The target is the Fido domain of the probable protein adenylyltransferase aq_aa38 from Aquifex aeolicus: VSEALILWIYENLWKGFNVPKGYRKSDMVIFGAKFSPPPPYVVPNLIRTIVNWLRNEKTIDVVKKSIIFHTLFEVIHPFPDGNGRVGRILLNAILVENGLLNVAFRNREKYISALREAEEGAIVVVEKLSR

The starting binder is a 126-residue nanobody: EVQLLESGGGEVQPGGSLRLSCAASGFTFSSYAMSWYRQAPGKQREWVSTILSDGSIKYAESVKGRFTISRDNAKNTLYLQMSSLRAEDTAVYYCAATNKYYGPYINVGPEYMQYWGQGTLVTVKP

This is the structural model for those sequences.
């Protein structure tokens, strides 16, 4: 997983649609949440940071790493639209690369519950990194 | 034909109140997210508030606690109750609508709204 791959997935998701290329240039709001995604100007640095972490982190099991990365990605919310689908594609790519996609499908409710539980920690991390 | 028609603008003193309305037609109002934007002279259009079809509400920090958005789906009408008005609230206020968002996330950049009203001027005297 690389920044270039993330951008490529987003742009191919919307190929043939009239949507802006690249990271969002506008603020995003989340209904039902006490936080907002970070301002657009920090998004590229935040994405670079979590991609570098994903590549260099060797001490955490891959399922846990995929959960942390996915949750950080969704909290950053880097694109104008389609963040959920891009995030799921990236999550699945990490799991498939490590032979774990069937495990995630069989335990989908437990895996999704773990994603929700990780959200609070990811909010704190993103807020600290956005300073 | 889709129409959004704002009304209720005018001049007020600082600390005063106004209520804006936006009459909507030509689409299924109850299924759209409805927003207010404003544009001061020489500035870019900025987001003020959004109310979703389920009634969930968000405000820009600059207006939180002073403005109240609401909708009446039976009358196809969006409202903005403005109070404690300040000189920096002087702007043309626009009603906008979109149904192009996913889950609880909405991009509030003006370019993501599908329909726009013509605007109503609010002037807060210095």

The site on the target centers on a short strand, M28 to I30, and the loop residues flanking it, including R24, S26, D27 and F31. It also takes in W14 on a helix and F17, V19, H77, P80 and D81 in loops.

All structures here are computed, and every verdict on binding is a prediction drawn from a modeled interface, not a measurement. Residues are numbered sequentially along each chain, not by an antibody scheme. Replacements are always in the binder, and each trial is compared with the working design, the best so far.

## Trial 1: Two lysines

The starting nanobody has no reliable placement on the target, so its contacts are unknown. What do P104K and N107K in its CDR3 loop do?

They are predicted to weaken binding. The placement stays uncertain, so contacts cannot say why.

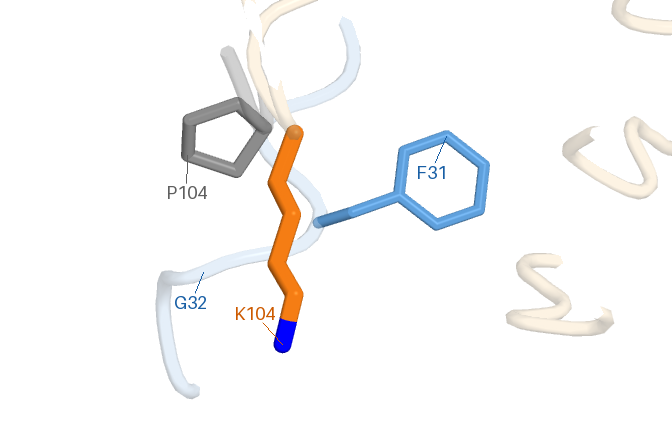
P104K near target F31 and G32, with the old binder overlaid on the new pose, the old side chain gray, the new one orange and target residues blue. Throughout, dashed lines are the polar contacts of just the one model drawn; only those that persist from model to model count as bonds in the text.

## Trial 2: Alanine and histidine

How does the nanobody fare with I106A and N107H, also in CDR3?

It ranks about the same. Trimming one side chain and adding a ring next door leaves the pose unresolved, and neither is kept.

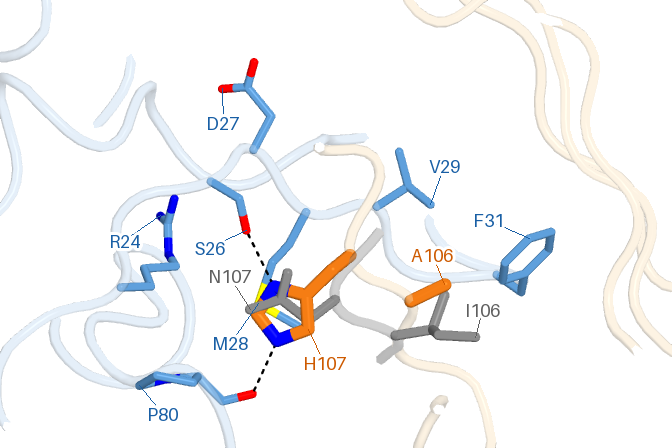
I106A and N107H beside target S26, M28, V29 and F31.

## Trial 3: Threonine and glutamate

Does it matter if I57T makes CDR2 more polar while N99E adds a negative charge to CDR3?

Predicted binding is essentially unchanged. There is still no dependable interface to inspect.

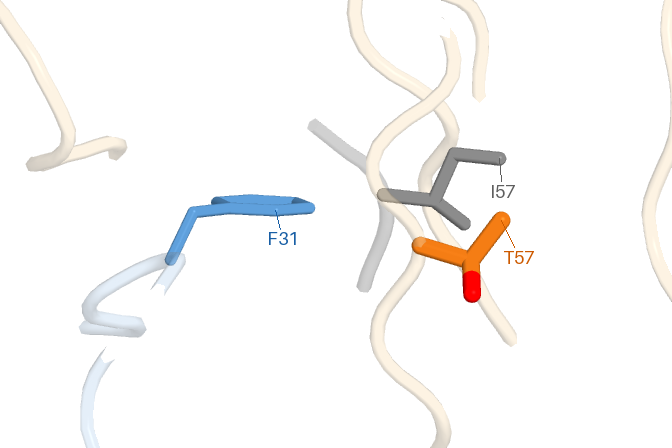
I57T with target F31.

## Trial 4: Two aromatic rings

What follows from adding rings through K58F in CDR2 and P104W in CDR3?

The variant is less likely to bind, by the model. With no settled pose, the cause is unknown.

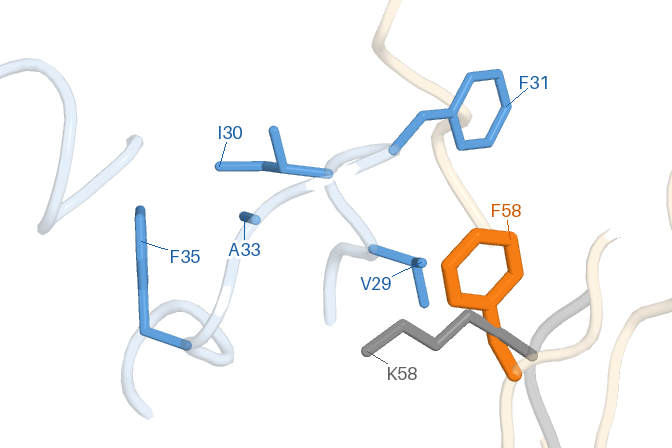
K58F near target V29, I30, F31, A33 and F35.

## Trial 5: A shift in charge

K58L removes a positive charge, and Y105D adds a negative one. Where does this pair rank?

It ranks lower, again without a trustworthy placement to explain it. The starting sequence remains the working design.

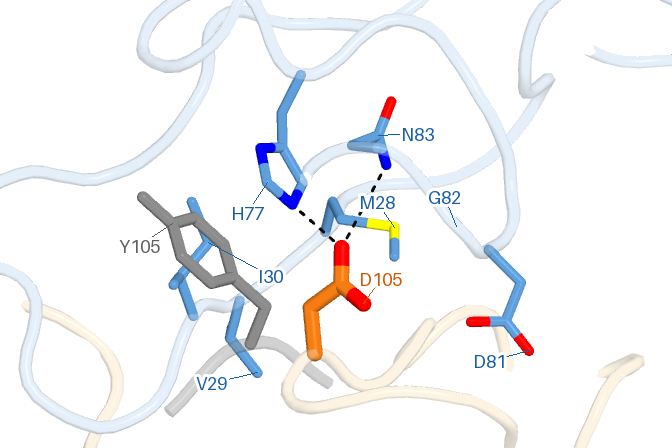
Y105D near target M28, I30, H77 and D81.

## Trial 6: Leucine and methionine

I106L reshapes a nonpolar side chain, and N107M exchanges an amide for a longer, flexible, nonpolar one. Neither old residue has known contacts. What happens?

The pair is predicted to boost binding greatly, and both replacements enter the working design. A defined pose appears: binder L106 forms a backbone-to-backbone hydrogen bond with target V29 and rests against V29 and F31. Binder M107 nestles among target R24, S26, M28 and P80. Methionine plausibly anchors CDR3 while the backbone pairs with the target strand, though the two replacements cannot be credited separately.

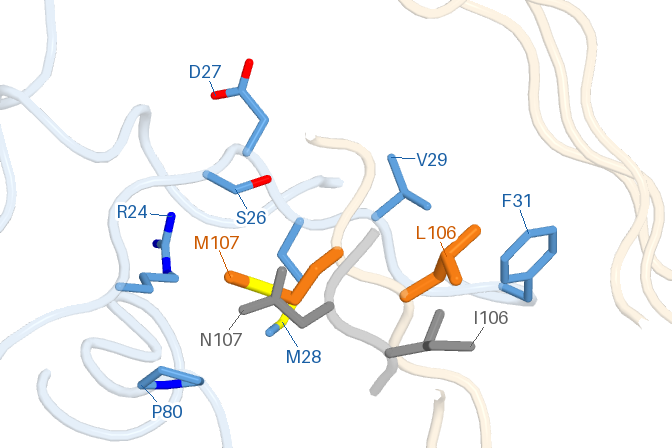
I106L and N107M with target R24, S26, M28, V29, F31 and P80.

## Trial 7: Serine and isoleucine

Binder Y105 lies against target M28, I30 and H77. Binder V108 touches target D27 and V29, and its backbone bonds to S26 and D27. What do Y105S and V108I do?

The variant is predicted to bind more tightly, and both are carried forward. S105 still touches target M28 and now hydrogen-bonds to H77, while I108 keeps valine's contacts. Some nearby contacts lapse, including a bond from binder Y102 to target H77. A small hydroxyl-bearing residue may fit beside that histidine better than a ring, although the larger isoleucine could also contribute.

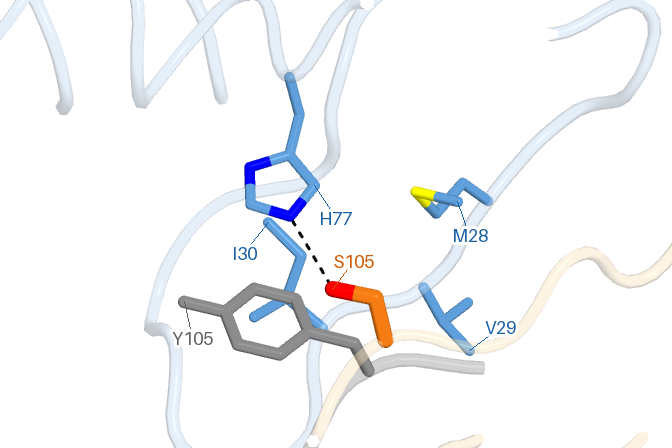
Y105S beside target M28, V29, I30 and H77.

## Trial 8: Moving a tyrosine

Binder Y102 contacts target W14, V19 and D81, with a backbone bond to D81, and binder L106 pairs with target V29 and leans on F31. How do Y102S and L106Y fare?

The variant probably ranks lower and is set aside. S102 only grazes target D81, while Y106 keeps the backbone bond and touches V29 and F31. Binder S105 loses target M28. Extra bulk at 106 may disturb the loop, or the missing ring at 102 may matter in this combination.

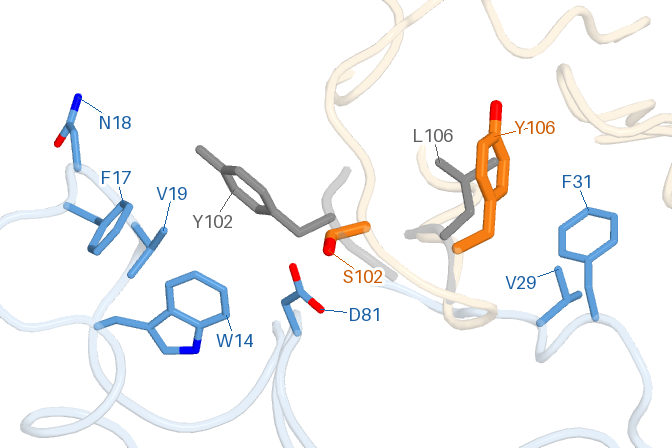
Y102S and L106Y with target W14, V19, V29, F31 and D81.

## Trial 9: Two tyrosines

Binder P104 shares a backbone bond with target F31, and binder I108 runs along target S26, D27 and V29. What is the effect of P104Y and I108Y?

They are predicted to diminish binding. The backbone bonds survive, Y104 adds packing against target F31, and Y108 reaches M28, but binder L106 shifts from target F31 to V29. Crowding along the strand is possible, though the contacts give no clear explanation.

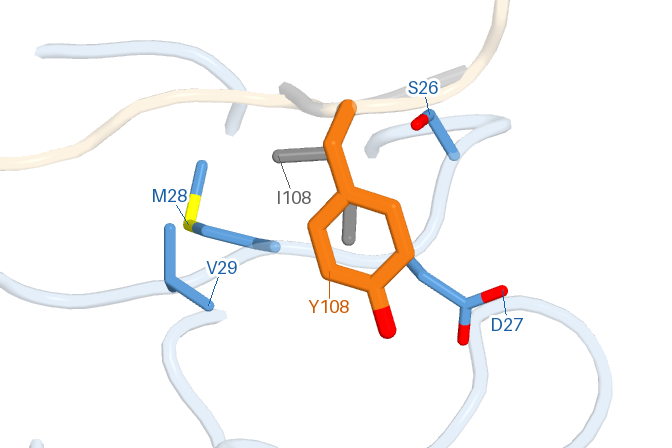
I108Y beside target S26, D27, M28 and V29.

## Trial 10: Serine and arginine

Y102S removes the ring lying on target W14 and V19, while P104R replaces the proline paired with target F31. Does the ranking move?

It hardly moves, and the working design stands. S102 hydrogen-bonds to target D81, and R104 rests on F31 while keeping the backbone bond. These contacts may offset the lost ring.

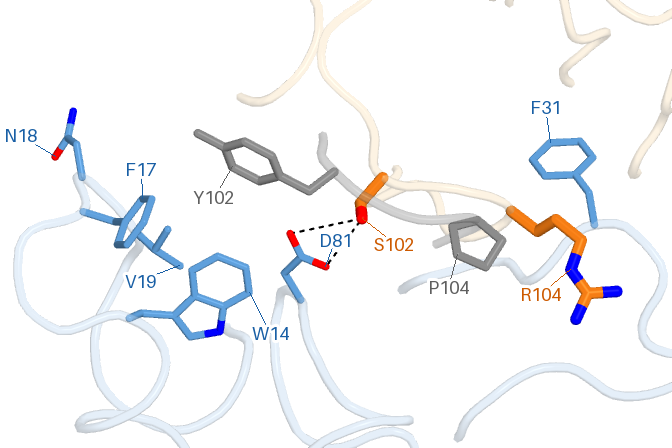
Y102S and P104R with target W14, V19, F31 and D81.

## Trial 11: Exchanging rings

Y102F takes the hydroxyl from the residue against target W14, V19 and D81, and Y112H shrinks a ring resting on target S26. What results?

The variant is predicted to bind more weakly. F102 still meets target W14 and D81 but loses V19 and the backbone bond, while H112 scarcely reaches S26. Either loosened contact could be responsible.

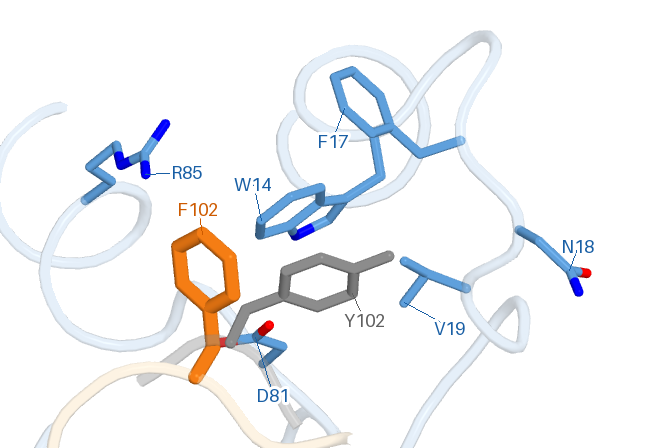
Y102F near target W14, F17, V19 and D81.

## Trial 12: Aspartate and tyrosine

What if Y102D replaces the ring beside target W14, V19 and D81, while P104Y replaces the proline bonded to target F31?

Predicted binding stays about level, and neither is adopted. D102 sits near the like-charged target D81 but bonds to the backbone of G82. Y104 keeps its bond to target F31, touches I30 and H77, and bonds to the G84 backbone. These gains may balance the repulsion and the lost bond between binder S105 and target H77.

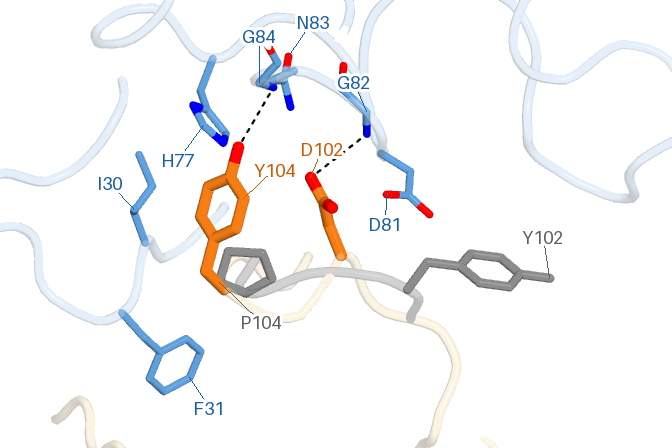
Y102D and P104Y with target I30, F31, H77, D81, G82 and G84.

## Trial 13: Arginine and alanine

Binder Y101 just brushes target D81, and binder G103 bonds to it through the backbone. How do Y101R and G103A compare?

They rank about equally with the working design, which stays. R101 finds no lasting partner, and A103 loses the bond and only skims target F31. A new salt bridge from binder K100 to target D81 may compensate.

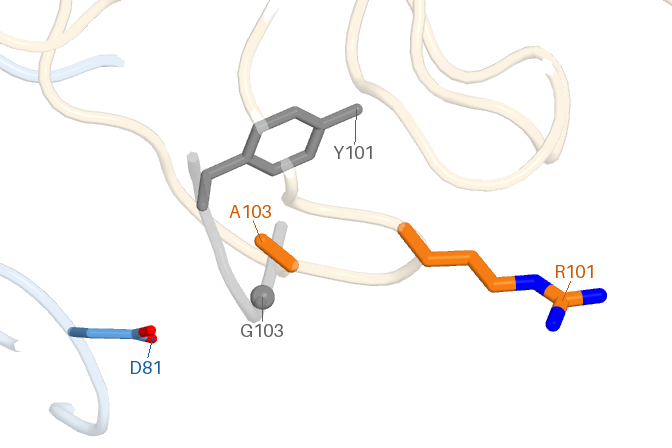
Y101R and G103A with target D81.

## Trial 14: Glutamine and isoleucine

Neither K100 nor M113 of the binder touches the target consistently. What do K100Q and M113I do?

They are predicted to strengthen binding slightly, and both join the working design. Q100 lightly touches target N18, and I113 still has no steady partner. These contacts do not explain the gain, which might come from an effect on loop shape.

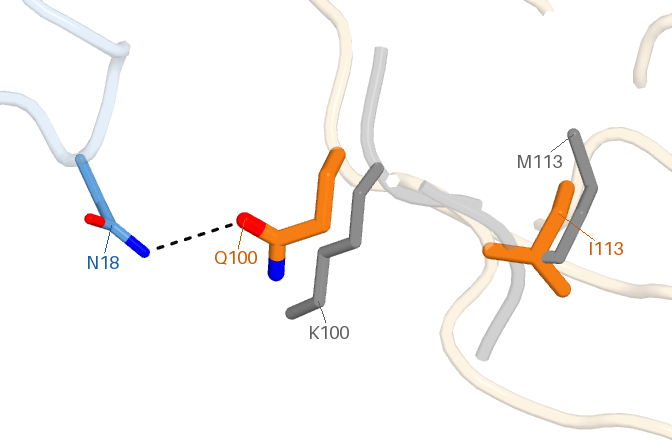
K100Q and M113I with target N18.

## Trial 15: Serine and lysine

Binder Y102 now contacts target F17 as well as W14, V19 and D81, and binder P104 still pairs with target F31. Where do Y102S and P104K rank?

They rank lower. S102 bonds to target D81 and K104 lies on F31, much as in trial 10. This time, however, binder G103, S105 and M107 lose contacts with target D81, M28 and R24, respectively, suggesting a wider loosening of the loop.

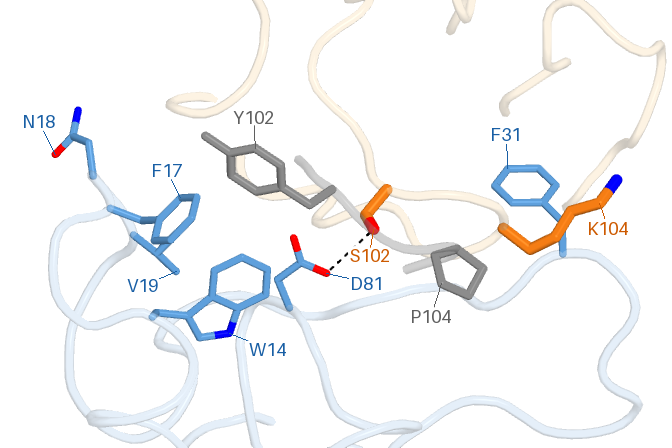
Y102S and P104K with target W14, F17, V19, F31 and D81.

## Trial 16: Positions 102 and 105

Y102D removes the ring from target W14, F17, V19 and D81. S105Y restores the original tyrosine where serine touches target M28 and bonds to H77. What is predicted?

The variant is far less likely to bind, by the model. D102 faces the negative target D81 with no offsetting bond, and binder G103 loses its own bond there. Y105 covers target M28, I30 and H77 but lacks serine's hydrogen bond. Since Y102D is tolerated in trial 12, the tyrosine or the combination is the likelier cause.

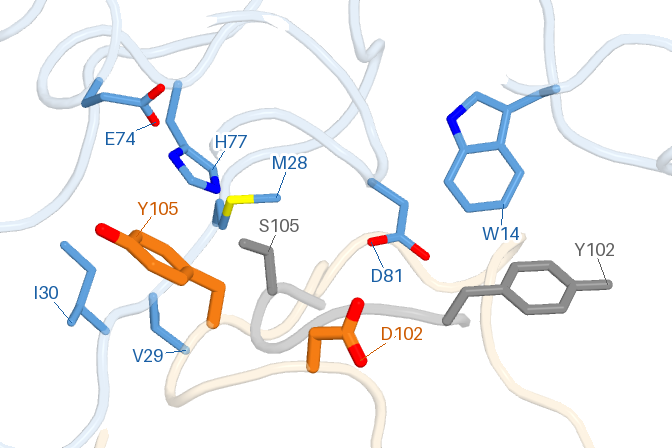
Y102D and S105Y with target W14, M28, I30, H77 and D81.

## Trial 17: Leucine and lysine

Binder S56 in CDR2 touches target F31, and the backbone of binder G103 bonds to target D81. How do S56L and G103K fare?

The variant is predicted to bind far more weakly. L56 still touches target F31, and K103 trades the backbone bond for a salt bridge with D81, but binder Y102 comes away from target W14, F17 and V19. A long side chain in place of glycine may distort the loop, though S56L could share the blame.

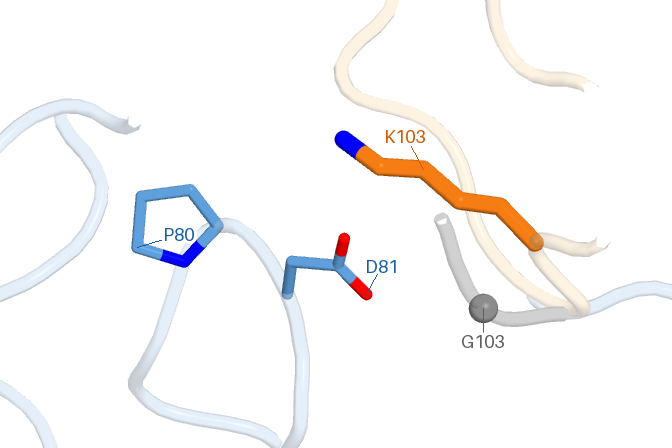
G103K beside target P80 and D81.

## Trial 18: Arginine and tyrosine

Binder P104 and L106 make backbone bonds with target F31 and V29, respectively, and the leucine also leans on F31. What comes of P104R with L106Y?

The pair is predicted to weaken binding. Both backbone bonds persist, R104 adds packing and another bond to target F31, and Y106 touches V29 and F31. Yet binder Y102 loses target W14, F17 and V19, so bulk here may shift the loop. L106Y is the stronger suspect, given trials 8 and 10.

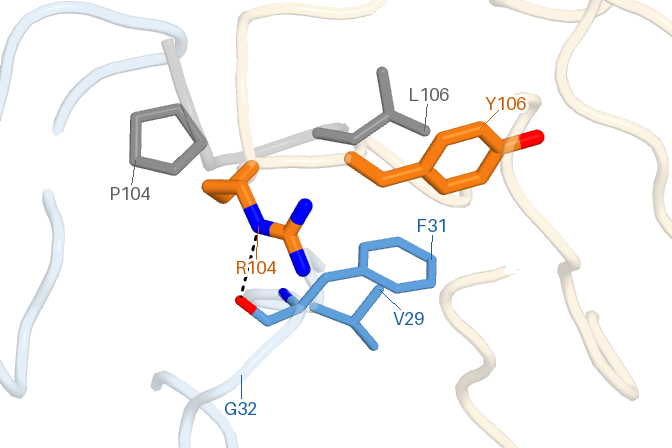
P104R and L106Y with target V29, F31 and G32.

## What this target wants

The best design comes from trial 14 and ranks far higher than the start. It carries K100Q, Y105S, I106L, N107M, V108I and M113I, and its interface is confidently modeled.

Its sequence is: EVQLLESGGGEVQPGGSLRLSCAASGFTFSSYAMSWYRQAPGKQREWVSTILSDGSIKYAESVKGRFTISRDNAKNTLYLQMSSLRAEDTAVYYCAATNQYYGPSLMIGPEYIQYWGQGTLVTVKP

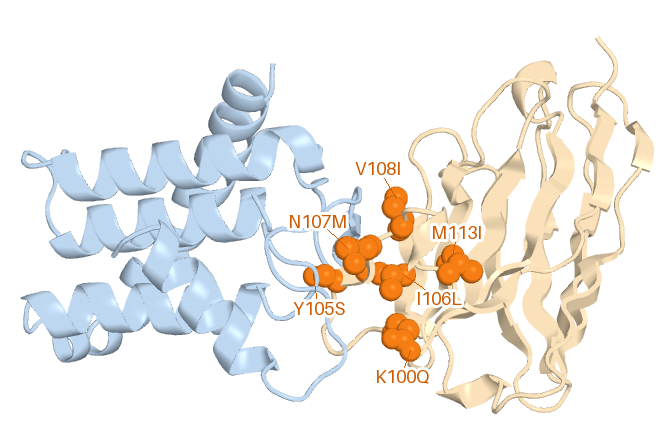
The final complex, with the target pale blue, the binder pale orange and side chains that differ from the start as orange spheres.

The predictions favor a CDR3 that runs along the target strand, with binder positions 104, 106 and 108 making backbone bonds to target F31, V29 and D27. They favor a small polar residue at 105 beside target H77, moderately sized aliphatic residues at 106 and 108, and a flexible nonpolar one at 107 against target M28 and P80. Because replacements come in pairs, each individual preference is an inference.

Around this core, binder W47 rests on target V29, and binder T50, L52, S56 and K58 surround target F31. Binder G109 and Y112 meet target S26. Binder Y102 covers target W14, F17 and V19 and joins binder G103 in bonding to target D81. Its ring can be spared in some combinations, but no variant without it ranks higher.

The predictions argue against tyrosine at 105, 106 or 108, a long side chain at 103, and an uncompensated negative charge beside target D81. They favor preserving the fit of the whole loop over adding contacts at any one position.